# Shaping a nanobody against an archaeal PIN domain protein

The target is a PIN domain-containing protein from Archaea, possibly shown here as just one of its domains.

Target sequence: MIAIDASALACFLLKEEGWREVGEALKEGALSPDLVLKEVSNAILKRFRRGEMSKEEVDAALQALSALTGRALKVEEETKYVEEAIKVAMDRGLTVFDAVYIVFSKGKNLRLMTADDRQAKAASEEGVEVRLIQAKR

The site is mostly helical. It mixes nonpolar residues (F12, W19, L26, L68), small alanines (A60, A61, A64) and charged side chains (R20, K27, E56, E57), with loops supplying K15, M53 and R71.

The binder is a nanobody of 115 residues, numbered sequentially rather than by an antibody scheme.

Starting sequence: QVQLVESGGGLVQAGGSLRLSCAASGFTLNDYIVAWYRQAPGKEREWVAAIVTVLDLSKYADSVKGRFTISRDNAKNTVYLQMNSLKPEDTAVYYCYVYGRGTYWGQGTQVTVSA

Here is the predicted structure of the unmutated complex.
Amino acid sequence: MIAIDASALACFLLKEEGWREVGEALKEGALSPDLVLKEVSNAILKRFRRGEMSKEEVDAALQALSALTGRALKVEEETKYVEEAIKVAMDRGLTVFDAVYIVFSKGKNLRLMTADDRQAKAASEEGVEVRLIQAKR
Amino acid sequence: QVQLVESGGGLVQAGGSLRLSCAASGFTLNDYIVAWYRQAPGKEREWVAAIVTVLDLSKYADSVKGRFTISRDNAKNTVYLQMNSLKPEDTAVYYCYVYGRGTYWGQGTQVTVSA
């Protein structure tokens, strides 16, 4: 069981480098604030607007996200983490959105899976064990 | 060369069943999201079902939920669509669609459901 942020979840859905490692974590079960659904959906929309995805590709990615949710990926309302997240965001120079994943992981006593180096560093500084997804070297 | 070959279409009476197959060559389906789409004459192509193959998790359009089942056979590199309780409104060309590090469409297989 692992906490996952939007960067890692998008990596899986968009089949970016390292996506298989995220897939293995999802097989074992992942948790996240429900904010992750909005952030991943927005990442997909941005690719579509840039002409990087067709309508069918968007549909496939969103249907996959829907298939995962409530099963391989479980989400909780983010609101109970916001107050602590603001404090962490101030201390670490993060957005509140990024800090919510760190606070969530800490409160659940879970490792955080992320594909974002900056997120990984901040999580480690807050005492959260990190599983960083990186492209092949 | 990557290929997707759909098969299993045909003519069936309402209430009947068909099983469609989507066989892939040139890549492994388990690494992809596989979907079935259909297109009736004069209509836009519409999504029917999808499977996140590596996780064995599936989702269905409301119009087919409870009647259609998507499944896979990794040994045969094939995804299936089991279609039960068929209705005339299910008449369409059915396409296998694969999404991942590349995107591929099959050629389509005709399903015709007579009243």

All structures and binding effects below are computed predictions, and none has been measured. Every replacement is made in the nanobody, on the best design so far.

## V54L and G102S

V54 in CDR2 rests against target F12, while G102 in CDR3 has no steady partner. With both replaced, the design outperforms the starting one in silico, and the pair is carried forward.

L54 trades F12 for target W19, G23 and K27, and binder L55 loses target L68. Leucine's longer reach may explain the gain, though S102, still without a steady contact, could contribute.

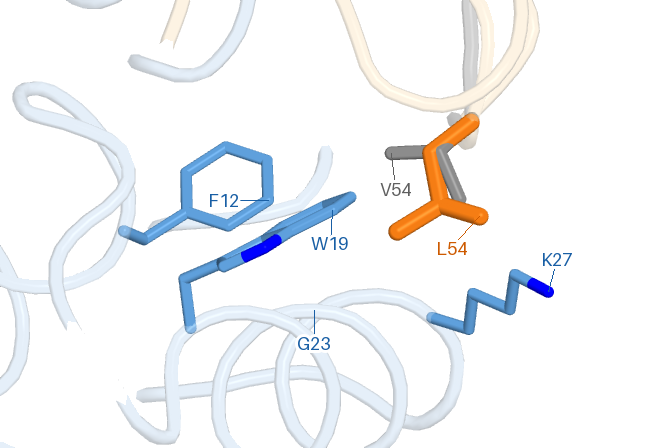
V54L beside target F12, W19, G23 and K27, with the old side chain gray, the new one orange and target residues blue. Dashes in these pictures mark polar contacts in a single prediction; the text goes by what most predictions agree on, which may be fewer bonds.

## I33D and R101L

I33 in CDR1 packs against target A64, and R101 in CDR3 only grazes target K15 and E17. This design underperforms badly in silico.

D33 forms a salt bridge with K15, and L101 finds no steady partner. Binder Y99 loses target A61 and its hydrogen bond to target L13. A charge near the alanines may cost more than the bridge returns, although R101L could share responsibility.

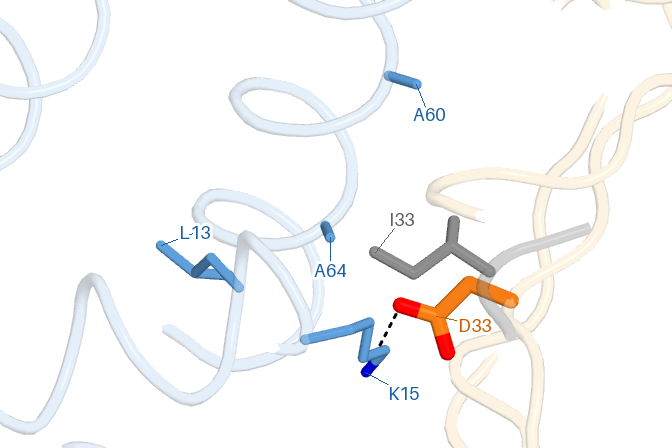
I33D with target L13, K15, A60 and A64.

## L54N and S58Y

In CDR2, L54 lies against target W19, G23 and K27, and S58 makes a backbone hydrogen bond to target R71. In silico, the result underperforms the best design so far by a wide margin.

Y58 keeps the backbone bond, but N54 merely brushes the target. Lost nonpolar packing is the likelier cause, though the tyrosine's effect is not isolated.

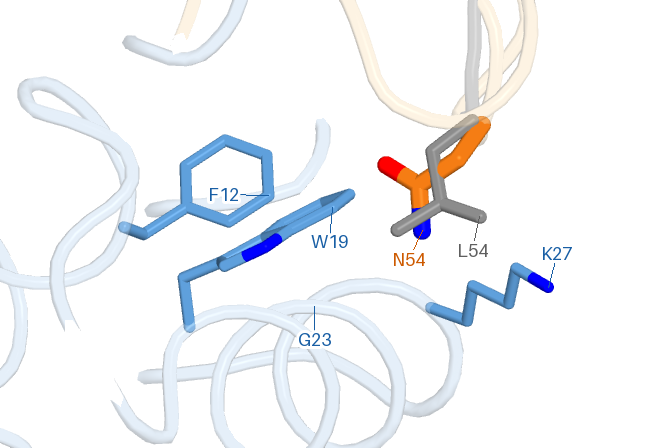
L54N with target F12, W19, G23 and K27.

## L54H and L57D

L54 again starts on target W19, G23 and K27, while L57, also in CDR2, packs against target L68 and R71. Together, the replacements underperform heavily in silico.

H54 keeps leucine's partners, adds target F12 and hydrogen-bonds to target E24. D57 adds target A67, while binder Y99 loses its bond to target L13. Aspartate is costly to strip of water, so placing it against L68 may outweigh the added contacts.

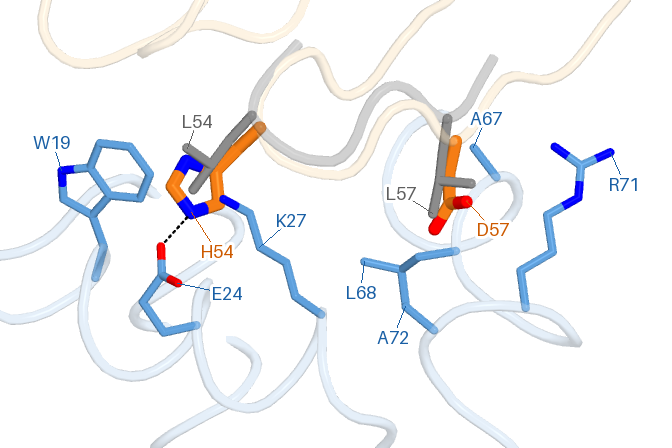
L54H and L57D with target W19, E24, K27, A67, L68 and R71.

## Y32F and L55Q

Y32 in CDR1 has no steady contact, whereas L55 in CDR2 sits against target F12, L26 and K27. The design strongly underperforms in silico.

F32 also lacks a steady partner. Q55 hydrogen-bonds to the backbone of target G23 and touches K27 and L68, but gives up F12 and L26. Binder Y99 also loses target M53. An amide probably makes a poor substitute for leucine in this hydrophobic patch.

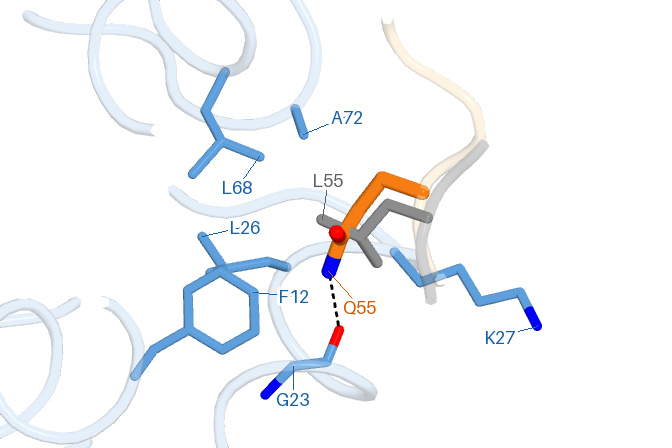
L55Q with target F12, G23, L26, K27 and L68.

## N30S and Y99R

N30 in CDR1 makes no steady contact. Y99 in CDR3 covers target M53, E57, A60 and A61 and hydrogen-bonds to the backbone of target L13. Here the pair underperforms by a long way in silico.

S30 gains no contact, and R99 exchanges all of tyrosine's interactions for a salt bridge with E57. Binder Y37 takes over target E56 from binder Y97. The ion pair seems insufficient to replace the ring's broad packing.

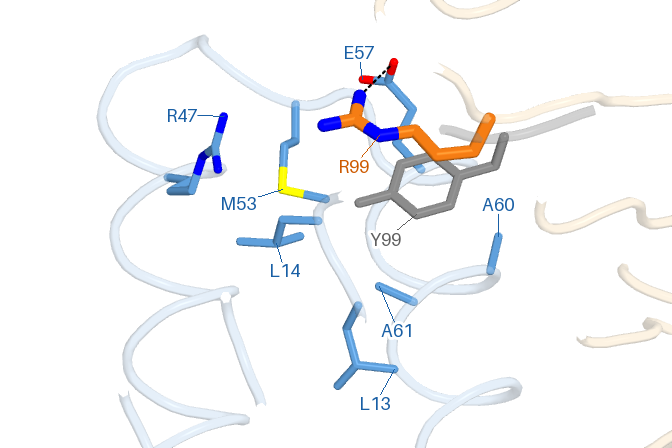
Y99R with target L13, M53, E57, A60 and A61.

## D31G and L57E

D31 in CDR1 leans on target W19 and forms a salt bridge with target R20. L57 contacts target L68 and R71. Replacing both gives a design that underperforms severely in silico.

G31 hardly reaches the target. E57 of the binder gains target A67 and a salt bridge with R71 but leaves L68, and binder Y99 loses its bond to target L13. Either replacement could be responsible, since each removes packing.

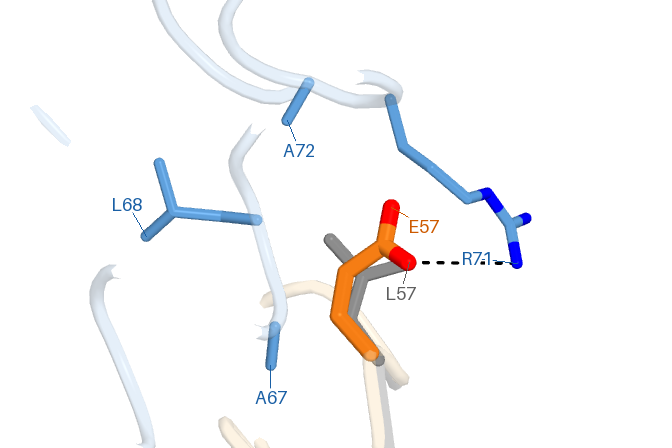
L57E with target A67, L68, R71 and A72.

## K59R and Y99F

K59 in CDR2 lies along target S66 and A67. Y99 packs over target M53, E57, A60 and A61, with its hydrogen bond to target L13. In silico, this design roughly matches the best design so far, and it is not carried forward.

R59 adds a hydrogen bond to target Q63. F99 loses the L13 bond but keeps the packing, and binder L54 leaves target W19. The ring appears to matter more than its hydroxyl, unless R59 is offsetting a loss.

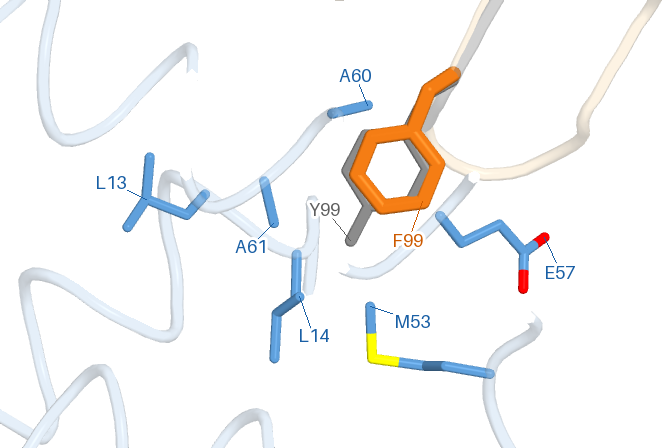
Y99F with target L13, M53, E57, A60 and A61.

## Y99N and G100N

Beside Y99, with its L13 bond and its packing from target M53 to A61, G100 only skims target K15. The double replacement underperforms sharply in silico.

N99 makes just glancing contact with target K15 and E57, and N100 has no steady partner. This again suggests a need for the ring, though losing glycine's flexibility could also hurt the loop.

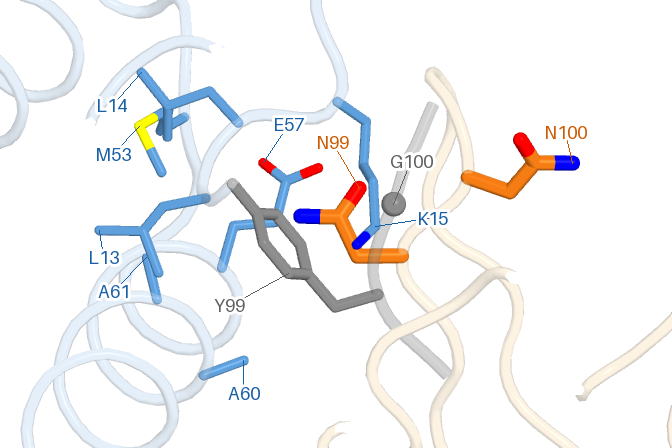
Y99N and G100N with target K15, M53, E57, A60 and A61.

## L54I and T103S

L54 contacts target W19, G23 and K27, and T103 in CDR3 both packs against and hydrogen-bonds to target E57. The new design outperforms the best design so far in silico, so both replacements are kept.

I54 gives up G23 and K27 to sit against target F12 and W19, while S103 preserves threonine's contacts. Isoleucine's branching may fit the two aromatic rings better, although the credit cannot be divided between the replacements.

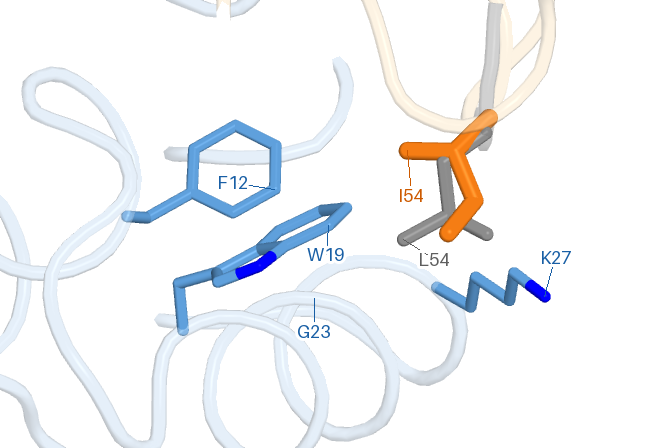
L54I with target F12, W19, G23 and K27.

## I33V

I33, which packs against target A64, is shortened by one carbon. This single replacement outperforms its parent in silico and is carried forward.

V33 only lightly touches target A60 and A64, so added contact does not explain the gain. A smaller nonpolar side chain may let the surrounding interface settle more easily.

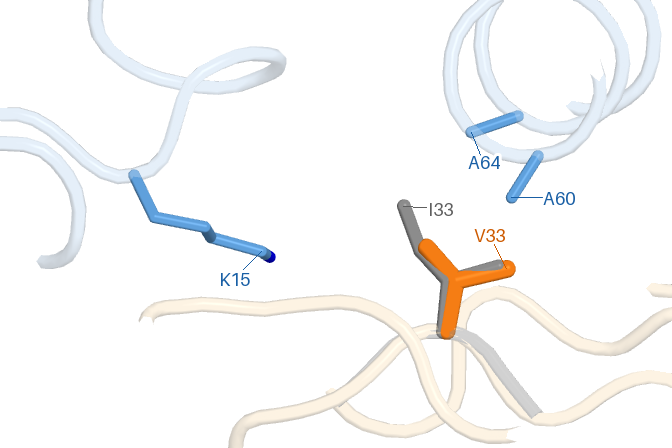
I33V with target K15, A60 and A64.

## L55R and L57F

L55 now nestles among target F12, L26, K27 and L68, and L57 meets L68 and R71. In silico, the design underperforms markedly.

R55 barely reaches L26 and K27, while F57 adds target A67 and A72. Binder V52 loses F12, and binder I54 shifts from target W19 to K27. CDR2 appears to be displaced, through the charge, the added bulk or both.

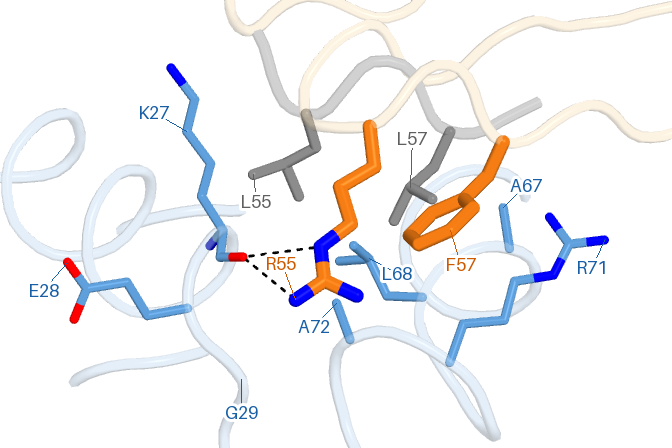
L55R and L57F with target K27, A67, L68, R71 and A72.

## V33I and I54Y

V33 grazes target A60 and A64, and I54 packs against target F12 and W19. The pair performs about on a par with the best design so far in silico and is not kept.

I33 regains its packing on A64. Y54 holds both aromatic partners, adds target R20, G23 and K27, and hydrogen-bonds to target E24, while binder Y99 loses its bond to target L13. Because V33I undoes an earlier gain, tyrosine may be compensating, which suggests that position 54 has room for a ring.

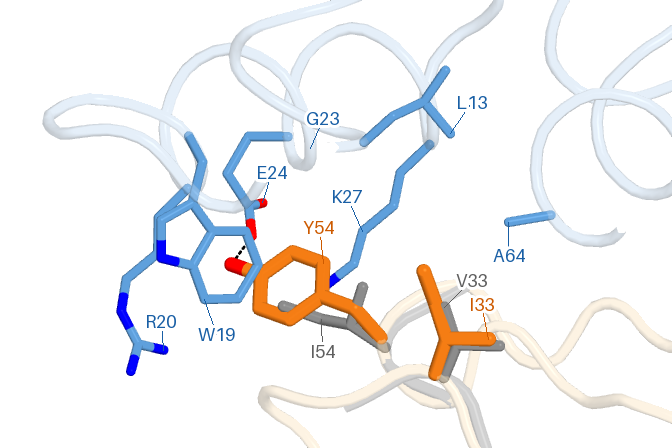
V33I and I54Y with target W19, R20, G23, E24, K27 and A64.

## L55E and Y97R

L55 contacts target F12, L26, K27 and L68. Y97 in CDR3 packs against target E56 and hydrogen-bonds to the backbone of target E57. This combination underperforms drastically in silico.

The complex cannot be modelled with confidence, so no new contacts can be assigned. Each new charge looks complementary to a nearby target residue, but losing two packing side chains plausibly matters more.

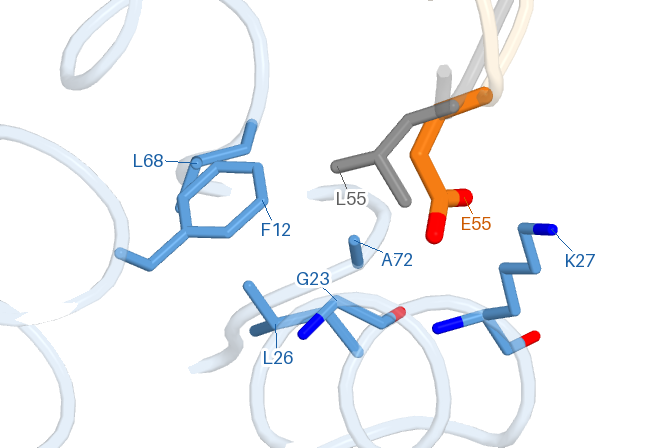
L55E, laid onto the earlier design's pose, with target F12, L26, K27 and L68.

## L57F

L57, against target L68 and R71, is now replaced on its own. The design underperforms the best design so far by a large margin in silico.

F57 keeps both partners and adds target A67 and A72, so the contacts alone do not explain the loss. The rigid ring may fit less well than leucine. This replacement could also account for much of the earlier drop with L55R.

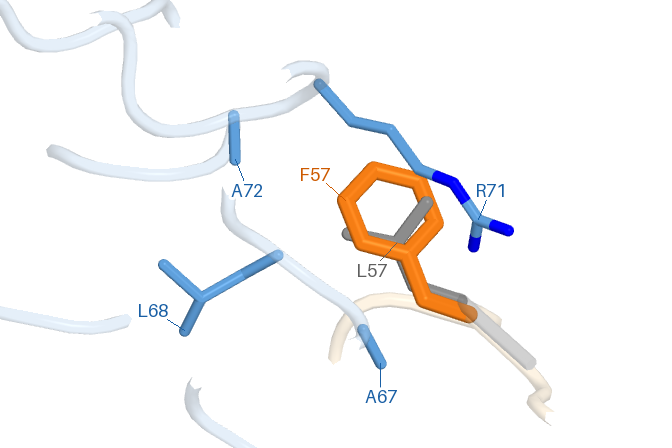
L57F with target A67, L68, R71 and A72.

## Y97E and Y99H

Y97 engages target E56 and E57, while Y99 bonds to target L13 and covers M53, E57, A60 and A61. In silico, replacing both tyrosines makes the design underperform greatly.

No reliable binding arrangement emerges. Glutamate might be repelled by the two acidic target residues, and the smaller, more polar histidine may cover the alanines poorly.

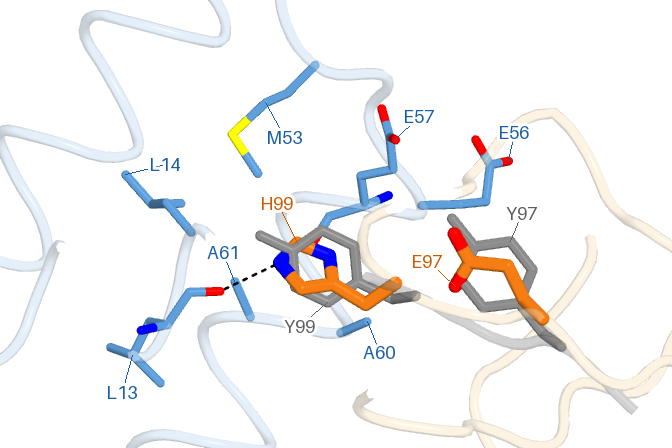
Y97E and Y99H with target M53, E56, E57, A60 and A61.

## The final design

The best design overall carries I33V, V54I, G102S and T103S. It far outperforms the starting nanobody in silico, with a confidently predicted interface.

Final sequence: QVQLVESGGGLVQAGGSLRLSCAASGFTLNDYVVAWYRQAPGKEREWVAAIVTILDLSKYADSVKGRFTISRDNAKNTVYLQMNSLKPEDTAVYYCYVYGRSSYWGQGTQVTVSA

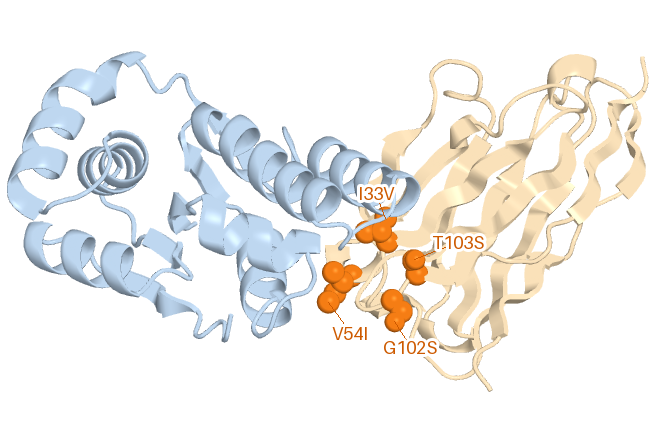
The final complex, with the target pale blue, the binder pale orange and side chains that differ from the start as orange spheres.

## What this target wants from a binder

The predictions favor a hydrophobic CDR2 against target F12, W19, L26 and L68. That means leucine at binder positions 55 and 57, and isoleucine or perhaps tyrosine at 54. In CDR3 they favor a tyrosine or phenylalanine at 99 over target A60 and A61, with Y97 retained against target E56. Valine at 33 is preferred to isoleucine.

Around this core, the final model keeps binder D31 paired with target R20, and binder S58, K59 and S103 hydrogen-bonded to target R71, S66 and E57, respectively. Framework W47 and W105 rest on target Q63 and E56, though neither is varied.

The predictions disfavor phenylalanine at 57 and designs that trade nonpolar packing for charges or amides, even when a new salt bridge forms. Most replacements come in pairs, so the firmest single-position lessons are those of I33V and L57F, and both suggest that fit matters more than added contact.